Mutations in an antibody Fv modelled against an HTH luxR-type domain-containing protein

Target, an HTH luxR-type domain-containing protein from Hyphomicrobiales: MCALLTLNVLAPKPGPPAAILAKTFRLTPAEAKLACIIARGASPEIAARELKISREMARNQLKSVFAKTDTHRQSELVALLLQVV

Starting Fv, with heavy chain (HC) and light chain (LC) variable domains each numbered sequentially: VH: EVQLQESGPSLVKPSQTLSLTCSVTGDTIRLRKWSWIRKFPGNKLEYMGYIDFNDKTEYHPSLKSRISITRDTSKNQYYLQLNSVTTEDTATYYCASGMLSVWGAGTTVTVSS VL: DIVLTQSPATLSVTPGDSVSLSCRASQSVDDDLHWYQQKSHESPRLLIKYASTRASGIPSRFSGSGSGTDFTLSINSVETEDFGMYFCQQDYSFPFTFGGGTKLEIK

Predicted structure:
């Protein structure tokens, strides 16, 4: 479930649920949670804080997500994840 | 499991257009980046270019004037077109997934009179 | 273009030996350096991604290390099925490039 509400006035476009991302790209549950956070525009540092993991662990998980989605940059990943239906 | 298979002519005459098809089974091509690579005699590999989920392409600068990569998601295929070939285009051509984790079997193309 | 230089060009070993293959980049590629194996009459196979992470199904005798410009692929106790070509590849900056390869052959 990638539906996140922020305290800002932004109404983020709902992303696909984490379960769908996991199935589509064969992500682990942890990778799918990371992907959901990244999909709303969060930095890897913010994602690490939300997941309560080290910056290095978040970076390694993001690299695994890049490999499994065939993307090379976060902007490419975000654009891809928003096309999953 | 995802599998890729190249198809096309094994012999092309100089100045003609080389056209290859990559047929993908085991998953849709829609949400991925797809690549063409070639291996010259002498074991030199060249990354030729890719097409992504938005039909965006990037091509090796030396090929940019002659290369086209396209896809047809309804057939689950993507394509290489290389115009104005010379004998220096003789190589084994591979299709591969965008992170080069899955490769086709390869097809050898000879450019000769 | 980022040039990847592999050494040695050929490595002749007996099964059971341990070996290291070098890949050196002309400029930093961070850890966006990947290793492939290609045996005779086969297509390339991904061994190591991001310098040090084994791809799924790759035996633990294969390991990678390095970052920036200097990278090493190590094979602990070479098996007969390991003979063939090994290539490094960078996808840090387009155009993506491959090294010239190291041939691992039986002594």

All structures and binding outcomes described here are computed, and none has been measured.

Trial 1. LC Asp91Asn, in CDR-L3, is predicted to be neutral. The aspartate packs against target His72 and hydrogen-bonds to it, whereas the asparagine bonds to it through its main chain. Among other shifts, HC Arg32 loses its salt bridge to target Asp70, while HC Lys33 gains a hydrogen bond to the backbone of that residue. These losses and gains may offset each other. The starting design remains the best so far.

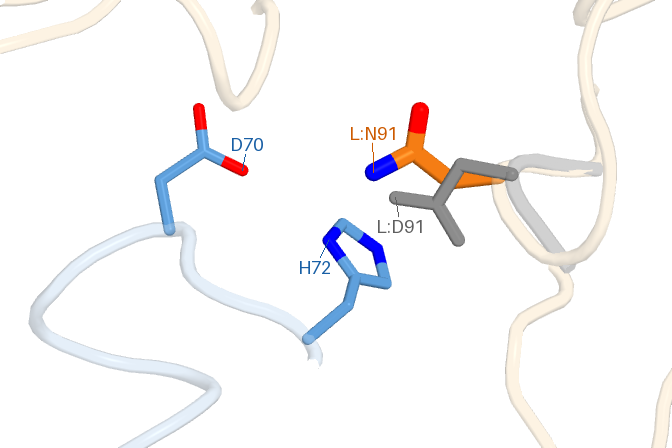
LC Asp91Asn near target Asp70 and His72, with the old binder laid onto the new pose, the old side chain gray, the new one orange and target residues blue. Only one of the repeated predictions is pictured each time, with dashes for its possible hydrogen bonds; a bond that most other predictions lack is treated as absent in the text.

Trial 2. HC Met99His, in CDR-H3, is computed to be favorable. Methionine lies against target Ala67, Asp70 and His72, where a helix gives way to a loop, and its main chain hydrogen-bonds to Asp70. Histidine extends the packing to target Phe66 and Thr71 and hydrogen-bonds to the backbone of both. The site probably suits a side chain that can reach backbone groups with a polar end while still resting on His72. This variant becomes the best design so far.

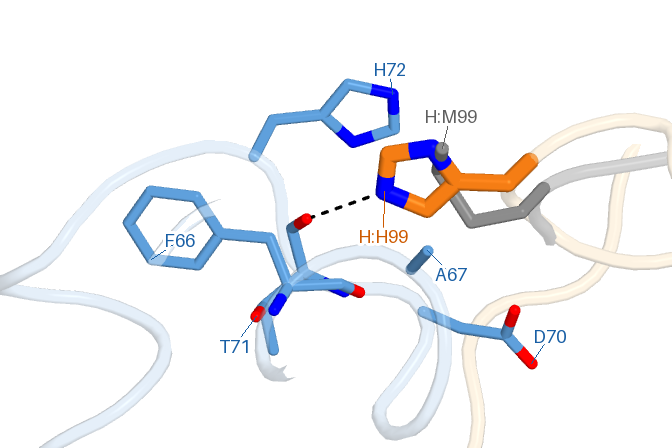
HC Met99His with target Phe66, Ala67, Asp70, Thr71 and His72.

Trial 3. HC Arg32Ala, in CDR-H1, is predicted to be deleterious. Arginine forms a salt bridge with target Asp70 and a hydrogen bond to the backbone of target Lys68. Alanine only packs against Asp70. A methyl group has neither the reach nor the charge for those polar interactions, and their combined loss is the likely cost. HC Arg32 is retained.

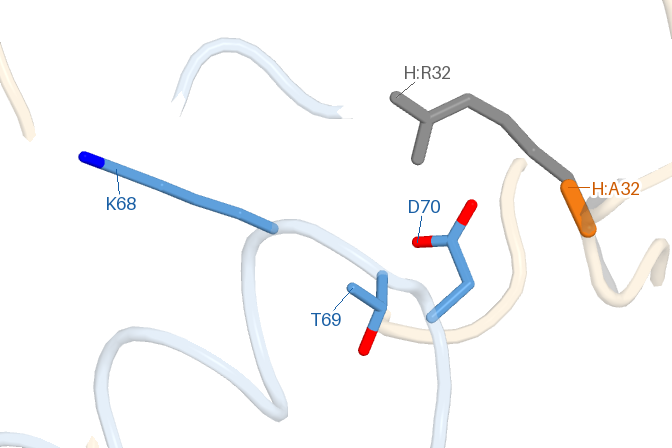
HC Arg32Ala with target Lys68, Thr69 and Asp70.

Trial 4. For LC Asp31Glu, in CDR-L1, the computed effect is unfavorable. Both acids form a salt bridge with target Lys63, so the local contact does not explain the result. Elsewhere, HC Arg30 and HC Leu31 gain contacts around target Gln83, but HC Arg32 loses its salt bridge to target Asp70 and HC Lys33 loses its hold on target His72. The longer side chain may displace the Fv from this loop, and the aspartate is kept.

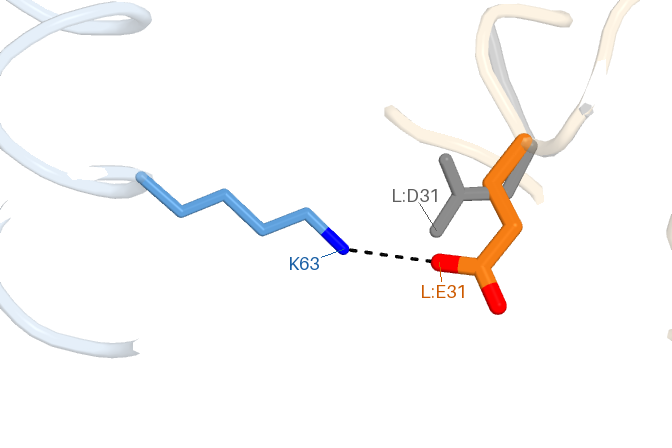
LC Asp31Glu with target Lys63, the old binder laid onto the new pose.

Trial 5. HC Lys33Glu, in CDR-H1, is predicted to be strongly deleterious. Lysine packs against target Asp70 and His72, hydrogen-bonds to His72 and pairs with target Glu76. The variant cannot be placed reliably on the target, so its contacts are unknown. Repulsion is a plausible cause, since the mutation would put a carboxylate between two acidic target residues. It is discarded.

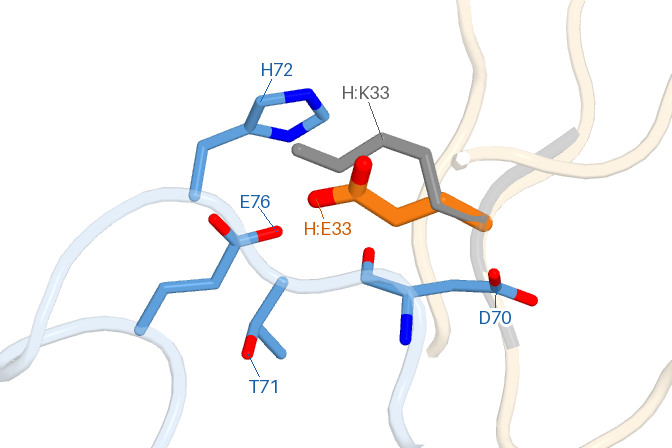
HC Lys33Glu with target Asp70, Thr71, His72 and Glu76, the variant laid onto the earlier design's pose.

Trial 6. HC Ser97Asn, in CDR-H3, is computed to be strongly favorable. Serine only grazes target Asp70, while asparagine packs against it and hydrogen-bonds to it. The main chain of HC His99 also gains a hydrogen bond to Asp70. The slightly longer side chain appears to bring an amide donor within reach of this acidic residue, which may also seat the rest of CDR-H3 more closely. The best design so far now carries HC Ser97Asn/Met99His.

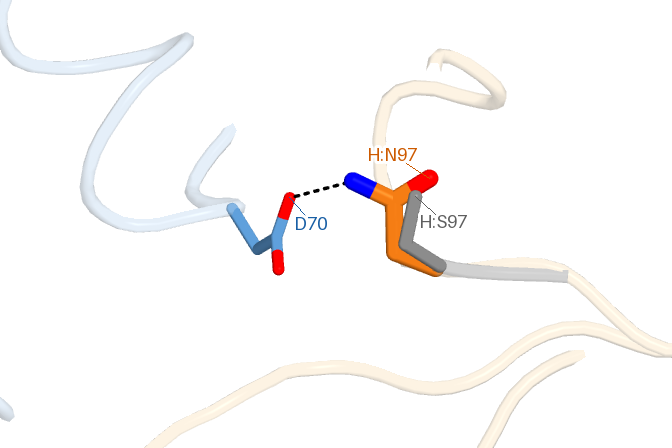
HC Ser97Asn with target Asp70.

Trial 7. LC Arg54Ser, in CDR-L2, is predicted to be neutral. Neither residue makes a persistent contact with the target, which probably explains why removing a long, charged side chain matters so little here. The mutation is not carried forward.

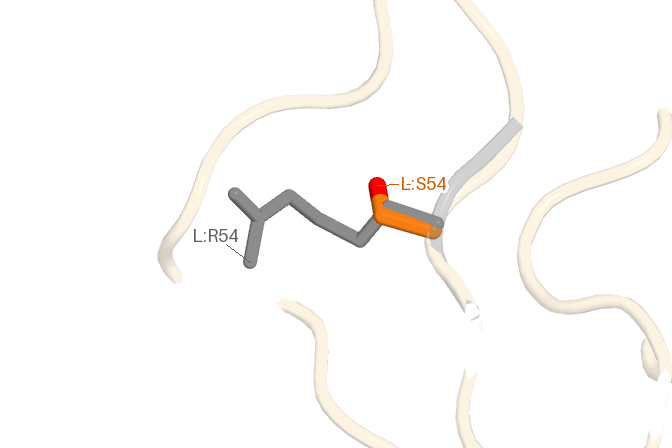
LC Arg54Ser, with no target residue close enough to be drawn.

Trial 8. The double mutation HC His99Arg/LC Lys49Ile is predicted to be beneficial. Arginine preserves the packing on target Ala67, Asp70 and His72, the main-chain bond to Asp70 and the bond to the backbone of target Thr71, but gives up the contacts with target Phe66. At framework position LC 49, lysine has no lasting target contact and isoleucine just brushes Ala67. LC Tyr92 loses a main-chain hydrogen bond to target Arg73. The contacts do not account for the gain, although a positive charge near Asp70 could help, and neither mutation can be credited separately. Both enter the best design so far.

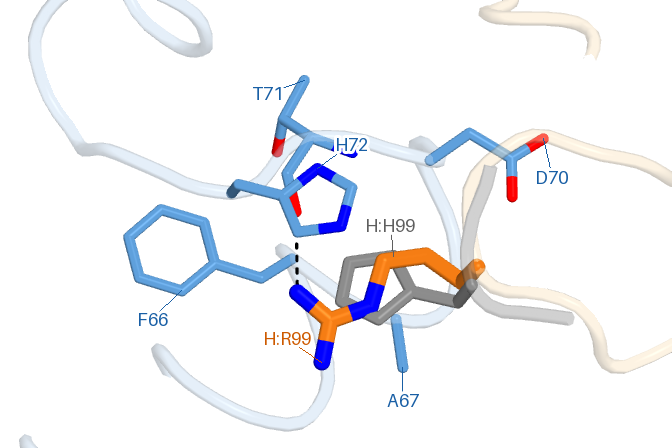
HC His99Arg with target Phe66, Ala67, Asp70, Thr71 and His72.

Trial 9. HC Asn97His is computed to be unfavorable. Histidine still packs against target Asp70 but lacks the hydrogen bond that asparagine makes. Taken with the serine result, this suggests that the position needs a donor of suitable length and orientation, and that filling the space is not enough. HC Asn97 stays.

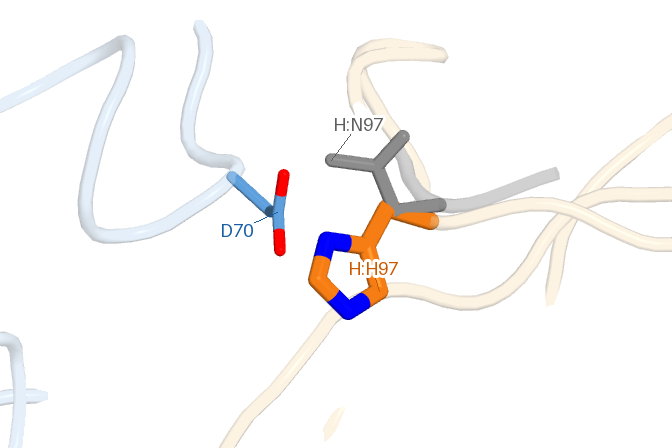
HC Asn97His with target Asp70.

Trial 10. LC Arg54Ser, now made in the design carrying HC Arg99 and LC Ile49, is again predicted to be neutral. As in trial 7, neither arginine nor serine engages the target consistently. The best design so far is unchanged.

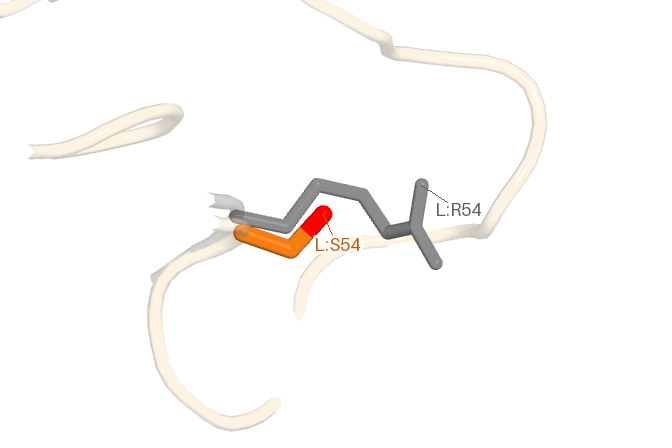
LC Arg54Ser in the newer background, with no target residue near enough to be shown.

Trial 11. The charge reversal HC Lys56Glu, in CDR-H2, has a neutral predicted effect. The lysine lies near target Arg73 in the starting design, so an acid might seem a better partner. In the current design, however, neither lysine nor glutamate holds a contact with the target. LC Tyr92 regains its main-chain bond to Arg73 with no evident benefit, and the mutation is not adopted.

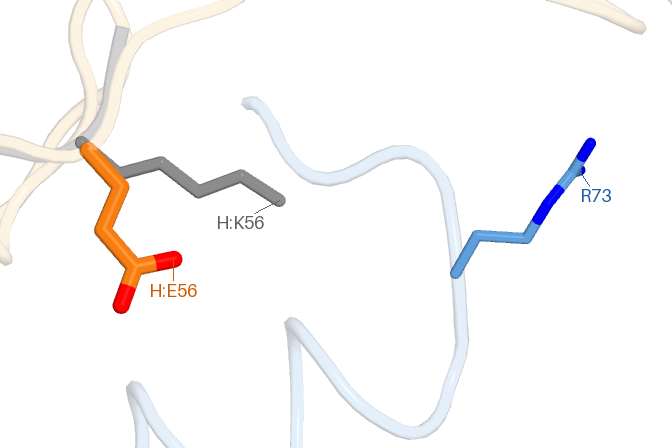
HC Lys56Glu with target Arg73.

Trial 12. HC Arg99Glu is computed to be strongly unfavorable. Glutamate packs against target Asp70, placing like charges together, and loses the arginine's hydrogen bonds and its packing on target Ala67 and His72. CDR-H1 is also affected: HC Arg32 lets go of target Lys68 and Asp70, and HC Lys33 no longer hydrogen-bonds to His72. New bonds from this CDR to the target backbone do not make up the difference. Repulsion from Asp70 probably unsettles the wider interface, and HC Arg99 is retained.

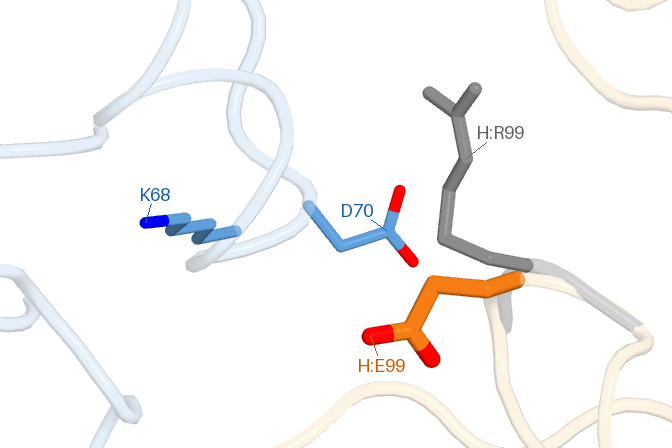
HC Arg99Glu with target Lys68 and Asp70, the old binder laid onto the new pose.

Trial 13. HC Arg32Phe is predicted to be strongly deleterious. The ring packs against target Phe25 and Asp70 and removes a like-charge approach to target Arg26, and HC Arg99 gains a hydrogen bond to target His72. As with alanine, however, the salt bridge to Asp70 and the bond to the backbone of target Lys68 disappear. Nonpolar bulk seems a poor substitute, and covering a carboxylate without offering it a partner may add to the penalty. The arginine remains.

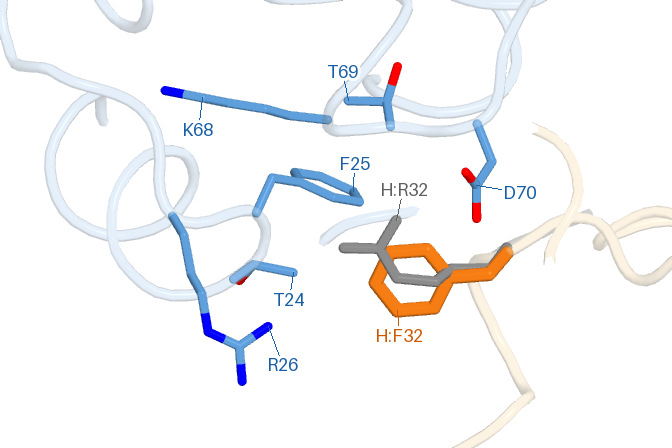
HC Arg32Phe with target Thr24, Phe25, Arg26, Lys68, Thr69 and Asp70.

Trial 14. Together, HC Asn54Arg/LC Phe94Tyr are predicted to be neutral. In CDR-H2, asparagine hydrogen-bonds to target Gln83, whereas arginine only skims target Glu76 and Ala79 and forms no salt bridge. In CDR-L3, neither aromatic residue keeps a contact with the target. The bond to Gln83 may be dispensable, though opposing effects of the two mutations cannot be excluded. Neither is carried forward.

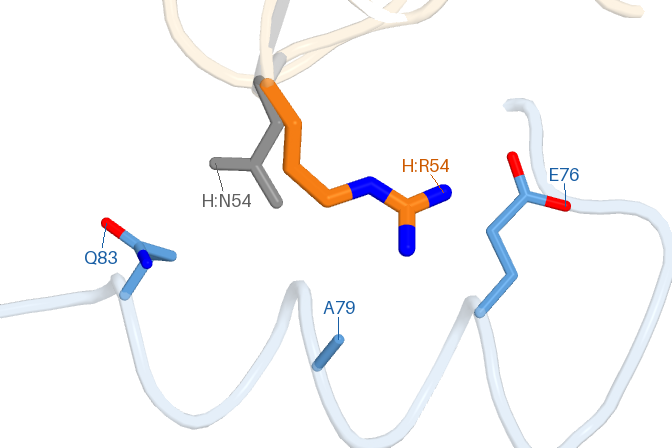
HC Asn54Arg with target Glu76, Ala79 and Gln83.

Trial 15. For HC Lys33Ile, the computed outcome is unfavorable. Isoleucine packs against target Asp70, Thr71 and Glu76, and HC Phe53 gains contact with Glu76, but the lysine's salt bridge to Glu76 and its contacts with target His72 are lost. An uncharged residue is costly here and glutamate is much more so, which suggests that this acidic site needs a positive charge. HC Lys33 is kept.

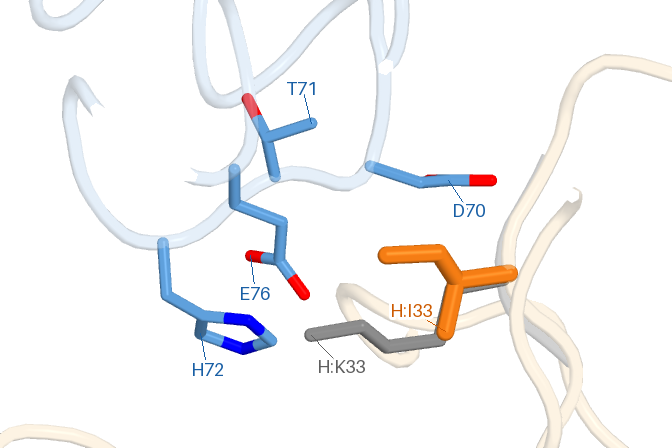
HC Lys33Ile with target Asp70, Thr71, His72 and Glu76.

Trial 16. HC Leu31Trp, in CDR-H1, is computed to be neutral. Leucine rests on target Phe25 and Leu80. Tryptophan keeps those contacts and extends to target Gln83 and Val84, while HC Arg32 gains packing on target Asp70. The patch accepts a larger side chain, but the extra contact brings no predicted gain, perhaps because leucine already covers its most useful hydrophobic surface. The leucine stays.

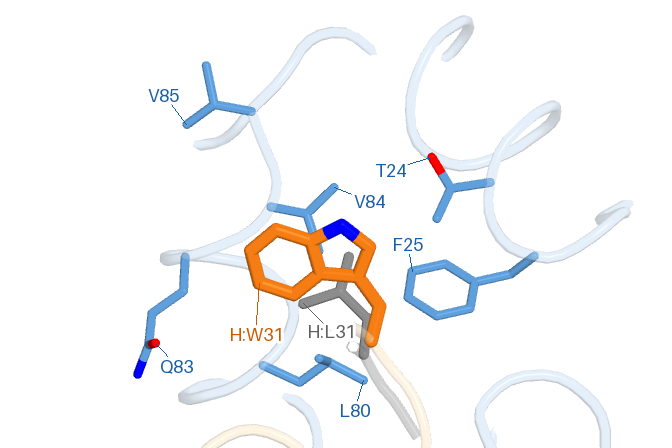
HC Leu31Trp with target Thr24, Phe25, Leu80, Gln83, Val84 and Val85.

Trial 17. HC Arg99Gln/LC Phe96Glu is predicted to be strongly deleterious. Glutamine packs on target Ala67 and Asp70, keeps the main-chain bond to Asp70 and, like histidine earlier, hydrogen-bonds to the backbone of target Phe66 and Thr71. It does not pack on target His72. In CDR-L3, phenylalanine also rests against His72, while glutamate scarcely reaches it. The loss of packing on His72 from both chains, along with a more negative binder surface, may explain the result, but the two contributions cannot be separated. Both mutations are discarded.

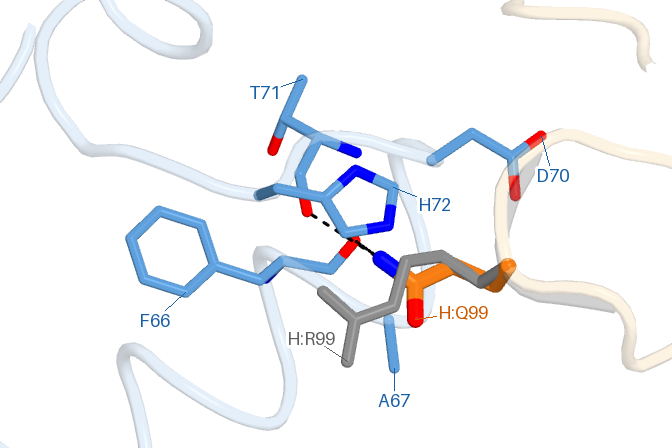
HC Arg99Gln with target Phe66, Ala67, Asp70, Thr71 and His72.

The best design overall is that of trial 8. It differs from the start by HC Ser97Asn/HC Met99Arg/LC Lys49Ile, has a confidently modelled interface and is predicted to bind far better than the starting design.

Final sequence: VH: EVQLQESGPSLVKPSQTLSLTCSVTGDTIRLRKWSWIRKFPGNKLEYMGYIDFNDKTEYHPSLKSRISITRDTSKNQYYLQLNSVTTEDTATYYCANGRLSVWGAGTTVTVSS VL: DIVLTQSPATLSVTPGDSVSLSCRASQSVDDDLHWYQQKSHESPRLLIIYASTRASGIPSRFSGSGSGTDFTLSINSVETEDFGMYFCQQDYSFPFTFGGGTKLEIK

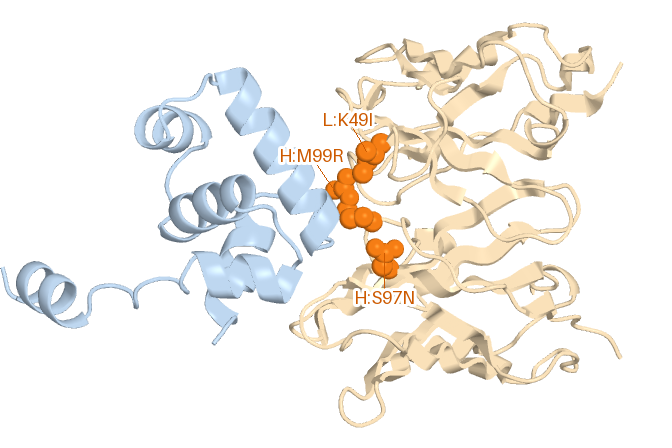
The whole final complex, with the target pale blue, the binder pale orange and side chains that differ from the start as orange spheres.

The predictions favor a binder that surrounds the target's Asp70 to His72 loop with positive charges and well-placed hydrogen-bond donors. Arginine is preferred at HC 32, where it reaches target Asp70 and the Lys68 backbone, and lysine at HC 33, where it links target His72 and Glu76. At HC 97, asparagine bonds to Asp70 in a way that serine and histidine do not. HC 99 suits histidine or arginine, which bond to the target backbone while packing on His72, although arginine's advantage is seen only together with LC Ile49.

Around this center, the favored design keeps LC Phe96 and LC Asp91 against target His72, and LC Tyr50 against target Lys63. The short acid LC Asp31 pairs with target Arg59 and Lys63, and HC Asp27 with target Arg26. HC Leu31 and HC Phe53 cover the largely hydrophobic surface of target Phe25, Ala79 and Leu80. Of these, HC Asp27, HC Phe53 and LC Tyr50 are untested by mutation.

The predictions weigh most heavily against glutamate at HC 33 or HC 99 and phenylalanine at HC 32. They also disfavor alanine at HC 32, isoleucine at HC 33, lengthening LC Asp31 and, less certainly, removing the packing around target His72. Extra bulk at HC 31 and changes at the non-contacting positions HC 56 and LC 54 offer no computed benefit.